Biochemist: The target is coenzyme PQQ synthesis protein D, from Alphaproteobacteria. Its sequence is: MLSTDIPCLPRGVRLHHDRIRNAWVLLAPERAITLDAVGHAILNEVDGARSFGEITSVLADRYDAPQDQIQKDSAGFLDALRSRRFLDVSE

The starting nanobody, numbered sequentially rather than by an antibody scheme, is: QLQLVESGGGLVQAGGSLRLSCTASGSAYSMGWFRQGPGKEREFVAVINKLGDATYYVDSVKGRFTISRDNAKNTLYLQMNSLKSEDTAVYYCAALVLGLIEPEYWGKGTRVTVSS

Predicted complex (target, then binder):
Amino acid sequence: MLSTDIPCLPRGVRLHHDRIRNAWVLLAPERAITLDAVGHAILNEVDGARSFGEITSVLADRYDAPQDQIQKDSAGFLDALRSRRFLDVSE
Amino acid sequence: QLQLVESGGGLVQAGGSLRLSCTASGSAYSMGWFRQGPGKEREFVAVINKLGDATYYVDSVKGRFTISRDNAKNTLYLQMNSLKSEDTAVYYCAALVLGLIEPEYWGKGTRVTVSS
Repeated sequence: MLSTDIPCLPRGVRLHHDRIRNAWVLLAPERAITLDAVGHAILNEVDGARSFGEITSVLADRYDAPQDQIQKDSAGFLDALRSRRFLDVSE
Repeated sequence: QLQLVESGGGLVQAGGSLRLSCTASGSAYSMGWFRQGPGKEREFVAVINKLGDATYYVDSVKGRFTISRDNAKNTLYLQMNSLKSEDTAVYYCAALVLGLIEPEYWGKGTRVTVSS
């Protein structure tokens, strides 16, 4: 994940709050994965328009956290979603 | 490669208490406990985030089990109170994929037997 990459949810993939489990889930047509609070916070900033660099700057400011830690954690998380085909990335 | 080593399992009477520990060879994000009873599939028990301020439990243990961690020692704990025979299982420590409730690394397990 590069700072200029623009992450987005693929067609048919959406963020959903499972009220029965009180958990955030990333839903696709035939599969789902459950997010923890960190995963939800990162994905909540993914809109298909902002770059990874812009997203991490917003997260670092909101949580008053070191920029390089936010970048590493977010990149690892978003790359994990990309490898599972729950995330697309454009240049 | 993250190594996880559980300890604290054993034989305990119903109604008793037991504390499990899991030492990680390095820092981890979210960590959790899973268990596998005789003839059953491995099931989720509890998870705690890196900061230790968010926890989640399977309904069958809620109010009886408490997950905690000590990040200075890279150690995860499970305090098990009011133990029942159905809690008999091999308990596994897990380190989760960042942001997901999905195990990435597993310990070898520690056996808990609850006698009635």

Structural biologist: Every structure and binding outcome here is predicted, and none is measured.

Biochemist: The first round makes Y56→D, I101→Y and E102→Y in the nanobody. What happens?

Structural biologist: Predicted affinity decreases, so the starting design stays. Originally, binder I101 packs against target T34 and D36 and forms a backbone hydrogen bond with T34, binder E102 makes a salt bridge to target R84, and binder Y56 has no steady partner. The variant cannot be placed reliably. Tyrosine cannot keep that salt bridge, but any of the edits could contribute.

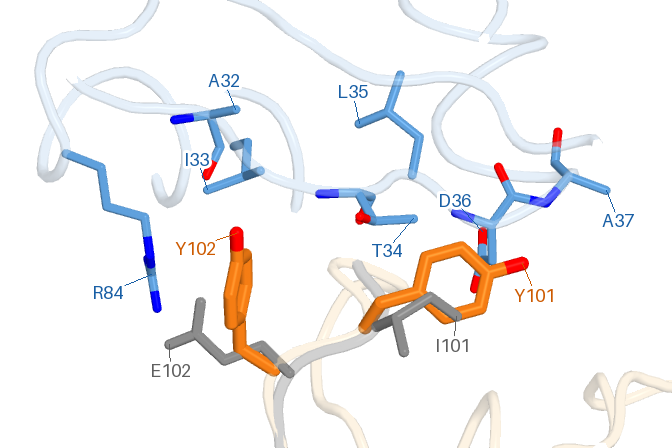
Binder I101→Y and E102→Y laid onto the earlier pose near target T34, D36 and R84, with old side chains gray, new ones orange and target residues blue. Only one of the repeated predictions is pictured each time, with dashes for its possible hydrogen bonds; the description keeps to bonds found in a majority of the models.

Biochemist: What about L98→I alone?

Structural biologist: It is predicted to boost binding greatly, giving the best design so far. The leucine lies against target D73 and F77, and isoleucine keeps both contacts while adding target G76. It is equally hydrophobic but branches closer to the backbone, which may fit better over the shallow surface that a glycine leaves on a helix.

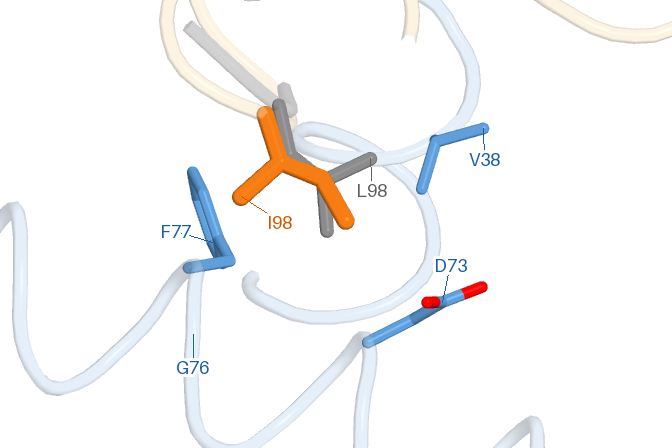
Binder L98→I beside target D73, G76 and F77.

Biochemist: With I98 carried forward, how do G52→F, A54→S and V97→R fare?

Structural biologist: Predicted affinity hardly changes, and the edits are not kept. Binder positions 52 and 54 start without steady contacts. Now the phenylalanine meets target V38, A41, Y63 and I70, and the serine grazes target A37 and V38. However, where the valine brushed target A80 and R84, arginine puts a positive charge near R84, and binder I98 loses target G76. Gains and costs may cancel.

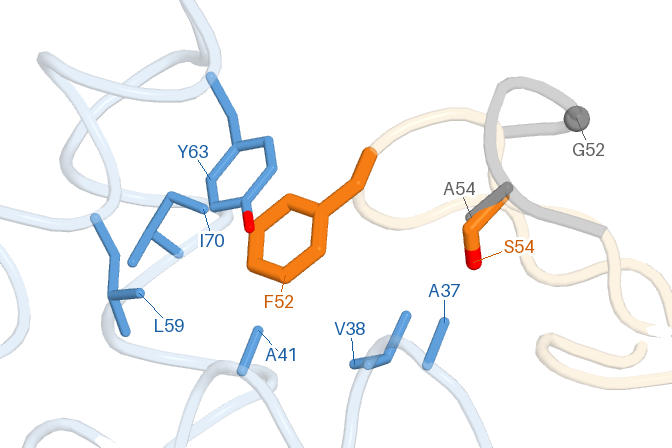
Binder G52→F and A54→S near target V38, Y63 and I70, with the old binder laid onto the new pose.

Biochemist: And I98→V, G99→I and L100→T?

Structural biologist: Together they are predicted to diminish binding sharply. In the best design so far, binder I98 rests on the target helix around F77, binder G99 shares a backbone hydrogen bond with target D36, and binder L100 packs against target I33 and F77. No dependable pose emerges for the variant. Crowding at the glycine and reduced hydrophobic contact on either side are both plausible.

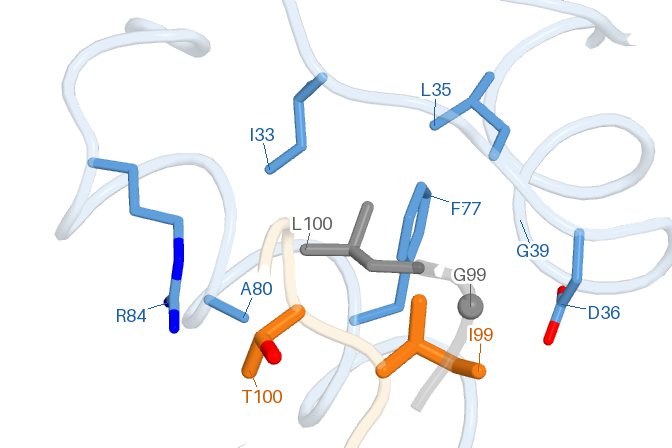
Binder G99→I and L100→T laid onto the earlier pose near target I33, D36 and F77.

Biochemist: What comes of I98→K, G99→L and I101→M?

Structural biologist: Predicted affinity decreases steeply, and the binder's placement becomes uncertain. Lysine brings a charge to the position lying on target F77. The other edits alter the residues whose backbones pair with target D36 and T34. Side chains influence backbone shape, so they could disturb those hydrogen bonds indirectly.

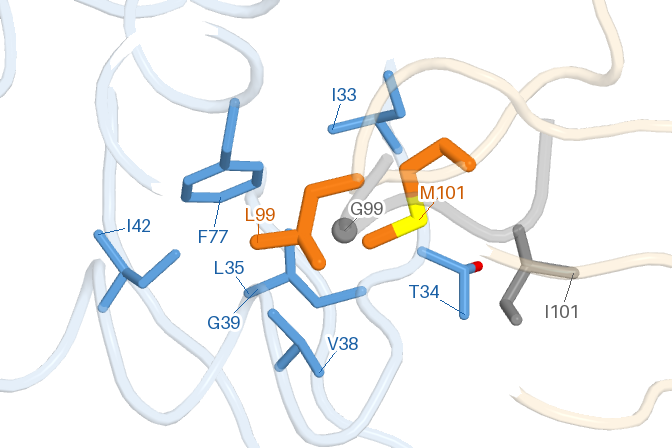
Binder G99→L and I101→M laid onto the earlier pose near target T34, L35 and F77.

Biochemist: The next round combines S30→P, V97→T and E102→Y. What does that give?

Structural biologist: A large decrease in predicted affinity, without a trustworthy pose. Beforehand, binder S30 only grazes target D36, and binder V97 skims target A80 and R84. The clearest chemical loss is binder E102's salt bridge to target R84, although proline could also distort its own loop.

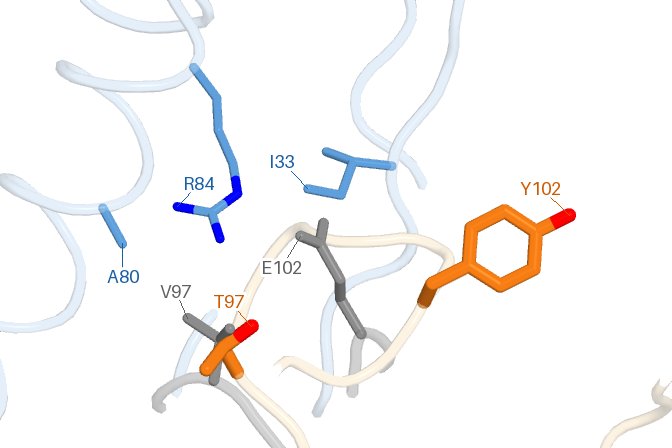
Binder V97→T and E102→Y laid onto the earlier pose near target I33, A80 and R84.

Biochemist: How about G99→I, L100→Q and E102→K?

Structural biologist: That set is predicted to diminish binding greatly. The new arrangement is unresolved, but the old contacts suggest possible problems: added bulk at the backbone bond to target D36, a polar amide against hydrophobic target I33 and F77, and a positive charge replacing the partner of target R84.

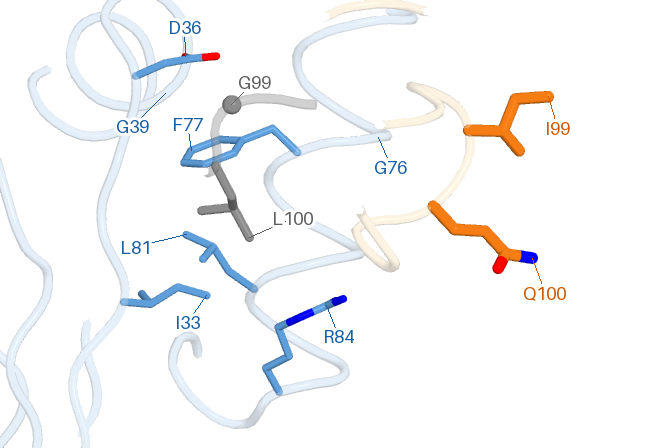
Binder G99→I and L100→Q laid onto the earlier pose near target I33, D36 and F77.

Biochemist: What follows from Y56→F, I98→R and G99→N?

Structural biologist: Predicted affinity decreases markedly, and no convincing complex forms in the model. Binder Y56 has no steady contact to lose at this stage. Suspicion therefore falls on the long, charged arginine at the position facing target G76 and F77, or on replacing the glycine bonded to target D36.

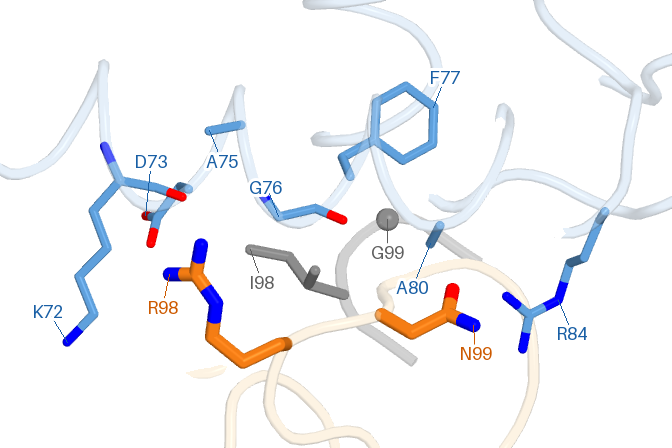
Binder G99→N and I98→R laid onto the earlier pose near target D73, G76 and F77.

Biochemist: And S30→A, Y56→R and G99→A?

Structural biologist: These too are predicted to diminish binding severely, leaving no reliable pose. Of the original binder residues, only G99 is firmly engaged, through its backbone bond to target D36. Perhaps even a methyl group is too much there, or the loop needs a conformation that favors glycine. The accompanying edits keep that an inference.

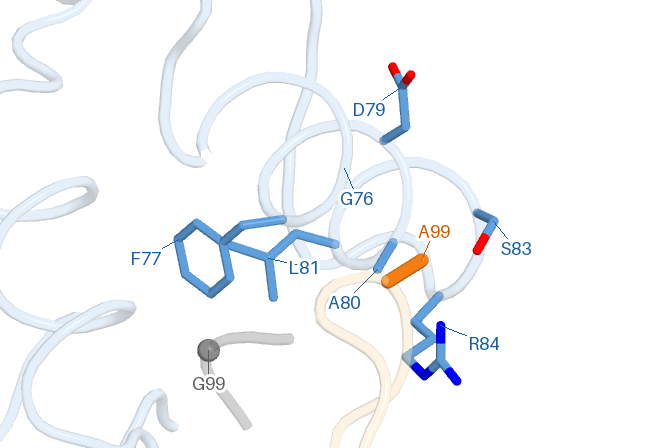
Binder G99→A laid onto the earlier pose, with target F77, A80 and L81.

Biochemist: What does D53→S do by itself?

Structural biologist: Predicted affinity stays about level, and the edit is dropped. Neither aspartate nor serine holds a contact with the target, which fits the indifference to losing this charge.

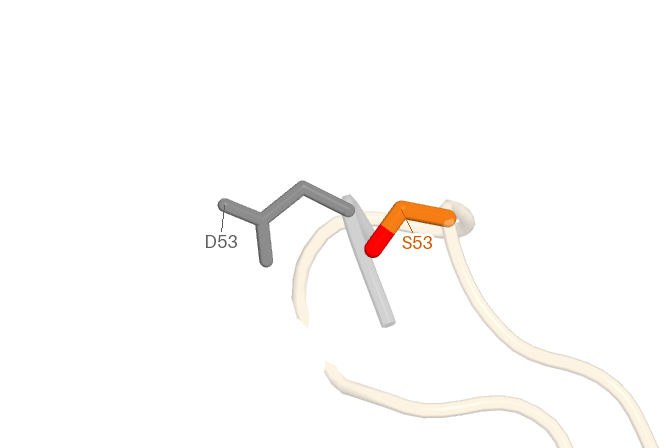
Binder D53→S, with no target residue close enough to draw.

Biochemist: And G52→F by itself?

Structural biologist: Predicted binding is essentially unchanged, so it is not adopted. Unlike glycine, the ring reaches target Y63, A65 and I70. Binder N49 gains a hydrogen bond to target D36, and binder N49 and L51 both meet target V38. Meanwhile binder I98 again loses target G76. A broader interface does not automatically mean higher predicted affinity.

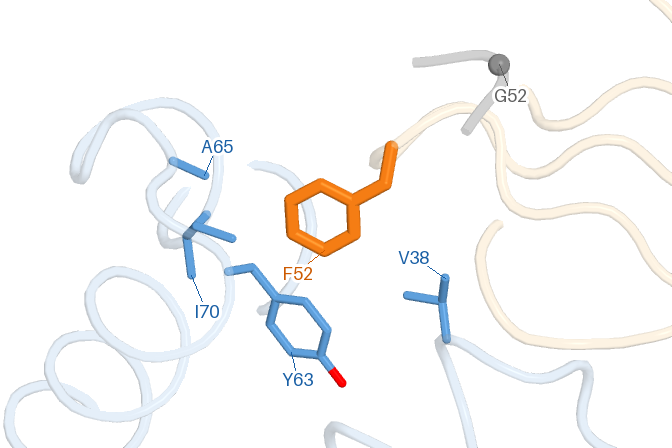
Binder G52→F near target Y63, A65 and I70, with the old binder laid onto the new pose.

Biochemist: Where do S30→G, L100→E and E102→H lead?

Structural biologist: To a steep decrease in predicted affinity, with the binder's position in doubt. Glutamate puts a charge where leucine lay on target I33 and F77, and histidine, usually neutral, is a poor partner for target R84. Either seems costlier than losing the serine's glancing contact with target D36, though this round cannot separate them.

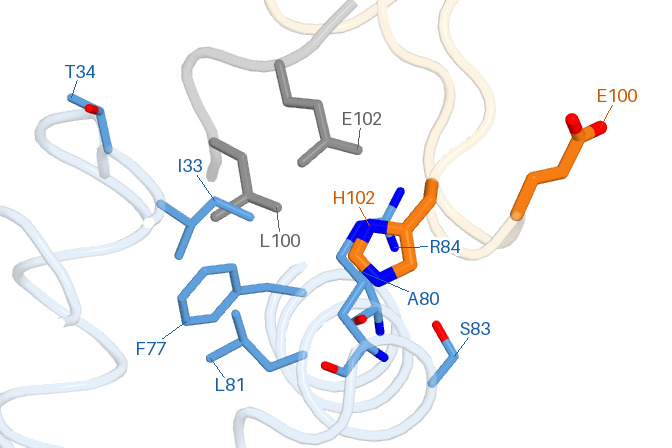
Binder L100→E and E102→H laid onto the earlier pose near target I33, F77 and R84.

Biochemist: What about V97→W, I98→V and G99→L?

Structural biologist: They are predicted to diminish binding strongly, and the variant finds no settled pose. All the new side chains are hydrophobic, so shape may be the issue. Tryptophan adds bulk near target A80 and R84, valine shortens the side chain on target F77, and leucine replaces the glycine paired with target D36.

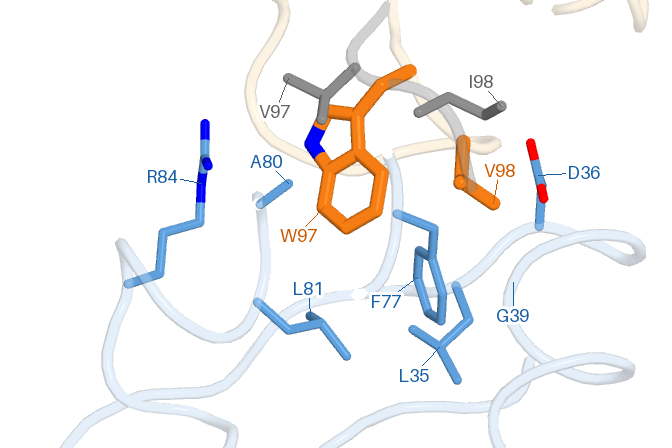
Binder V97→W and I98→V laid onto the earlier pose near target F77, A80 and R84.

Biochemist: Next come Y29→D, G52→F and A54→S. How do they do?

Structural biologist: Predicted affinity increases greatly, making this the best design so far. Binder Y29 only brushed target K72 and D73, whereas aspartate forms a salt bridge with K72, despite sitting near the negative D73. From previously unengaged positions, binder F52 packs against target V38, Y63 and I70, and binder S54 grazes target A37 and V38. Binder V47 and N49 also gain contacts with target D36.

The same edits at 52 and 54 gave no gain alongside V97→R. That points toward Y29→D, the absence of the arginine, or both, but the aspartate is not tested alone.

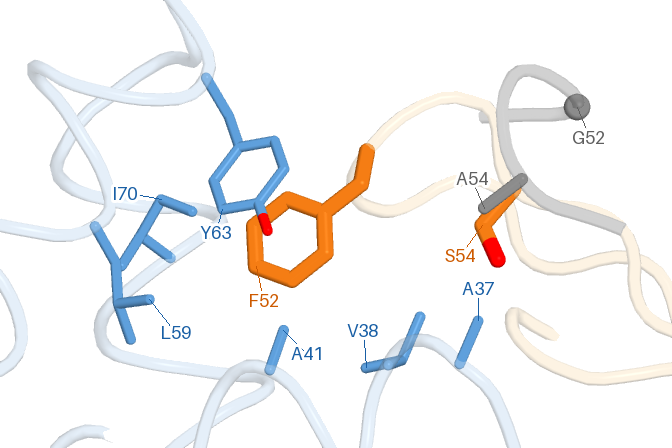
Binder G52→F and A54→S near target A37, V38, Y63 and I70, with the old binder laid onto the new pose.

Biochemist: Building on that design, what do S30→A, V97→R and E104→L do?

Structural biologist: They are predicted to boost binding, and all are carried forward. The contacts explain this poorly. Binder position 30 loses its light touch on target D36, binder R97 brings like charge near target R84, and binder position 104 has no steady contact before or after. Even binder D29's salt bridge disappears. Binder F52 does gain target I42 and L59, so better seating of that ring may outweigh the losses.

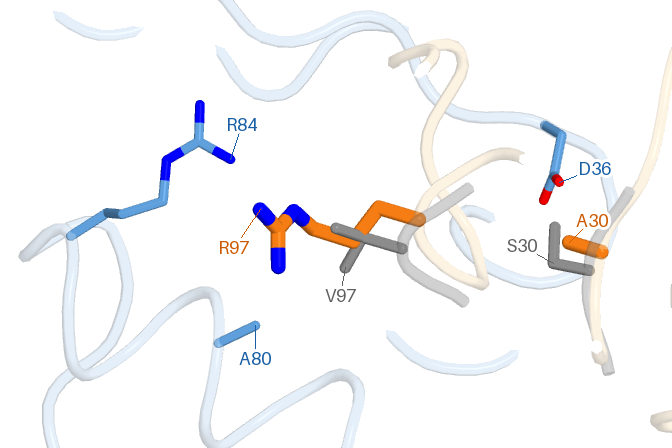
Binder V97→R and S30→A with target D36, A80 and R84.

Biochemist: What is the effect of I98→F?

Structural biologist: Predicted affinity holds roughly steady, so isoleucine stays. The ring keeps target D73 and F77 and adds target V38. Among other shifts, binder K50 gains a salt bridge to target D73, while binder V47 and L51 lose contacts with target D36 and D73, respectively. The site seems to accept a larger hydrophobic group without rewarding it.

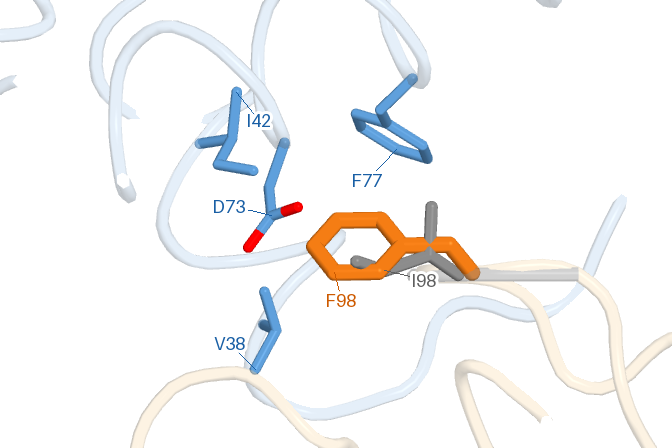
Binder I98→F beside target V38, D73 and F77.

Biochemist: And Y56→N?

Structural biologist: It is predicted to diminish binding. In the best design so far, binder Y56 now lies against target D36 and A37. Asparagine keeps both and adds a hydrogen bond to the backbone of A37, but binder V47 loses target D36 and binder F52 loses target I42. The tyrosine may support neighboring packing in a way the new bond cannot replace.

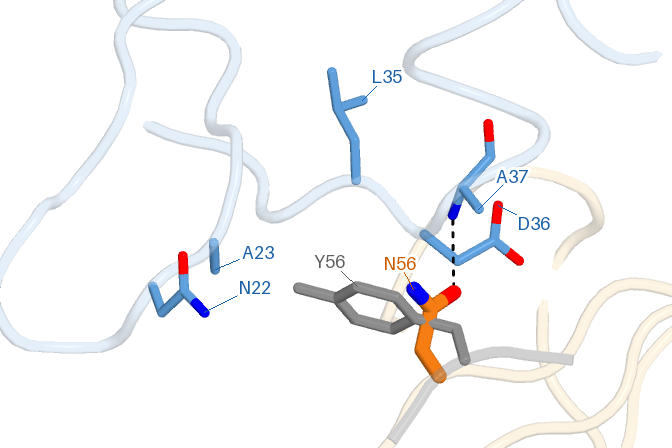
Binder Y56→N beside target D36 and A37.

Biochemist: What about Y56→R?

Structural biologist: Predicted affinity decreases sharply, so tyrosine stays. Arginine gives up target D36 and A37 for target A23. Binder V47 again loses target D36, and binder F52 loses target I42 and L59 while gaining A41. This also suggests that the tyrosine helps seat its neighbors.

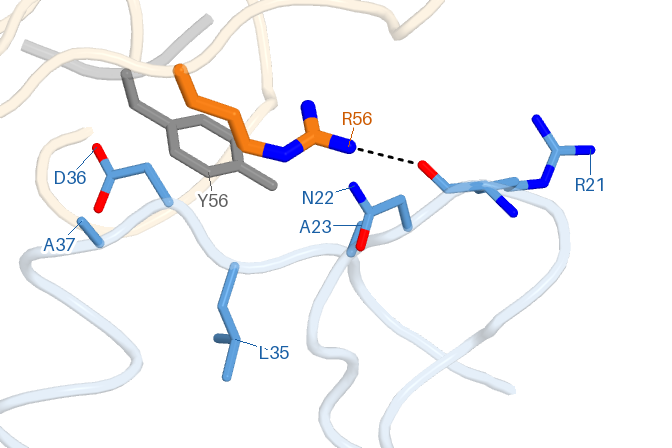
Binder Y56→R with target A23, D36 and A37.

Biochemist: Which design is best overall?

Structural biologist: The one carrying Y29→D, S30→A, G52→F, A54→S, V97→R, L98→I and E104→L. Its predicted affinity is far above the starting design's, and its interface is modelled with confidence. Its sequence is: QLQLVESGGGLVQAGGSLRLSCTASGSADAMGWFRQGPGKEREFVAVINKLFDSTYYVDSVKGRFTISRDNAKNTLYLQMNSLKSEDTAVYYCAALRIGLIEPLYWGKGTRVTVSS

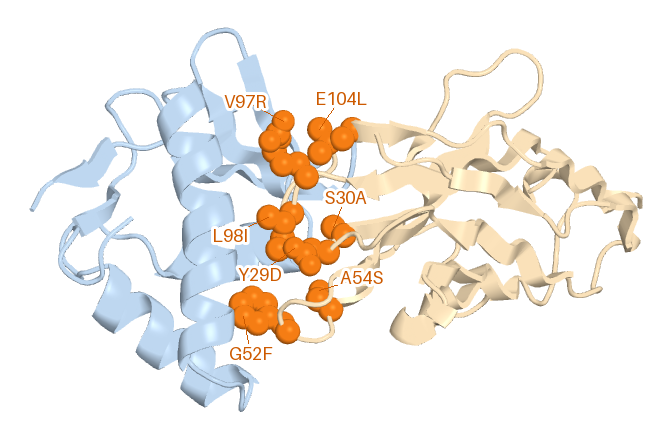
The final complex, with the target pale blue, the binder pale orange and side chains that differ from the start as orange spheres.

Biochemist: So what does this target want from a binder?

Structural biologist: The predictions favor an interface built around binder positions 98 to 102. Position 98 suits a hydrophobic side chain against target F77, with isoleucine well ahead of leucine and phenylalanine comparable to isoleucine. Binder G99 and I101 pair their backbones with target D36 and T34, binder L100 covers target I33, F77 and L81, and binder E102 supplies a negative charge for target R84.

They also favor a second patch, with binder F52 among target V38, I42, L59, Y63 and I70, binder Y56 on target D36 and A37, and binder N49 hydrogen-bonded to target D36. The phenylalanine brings no predicted gain alone and appears in improved designs only with other edits, including aspartate at binder position 29.

The predictions argue against swapping binder Y56 for asparagine or arginine once that patch forms. They also discourage any side chain at binder position 99, charged or polar replacements at 98 and 100, and losing the acid at 102, although those warnings all rest on combined edits.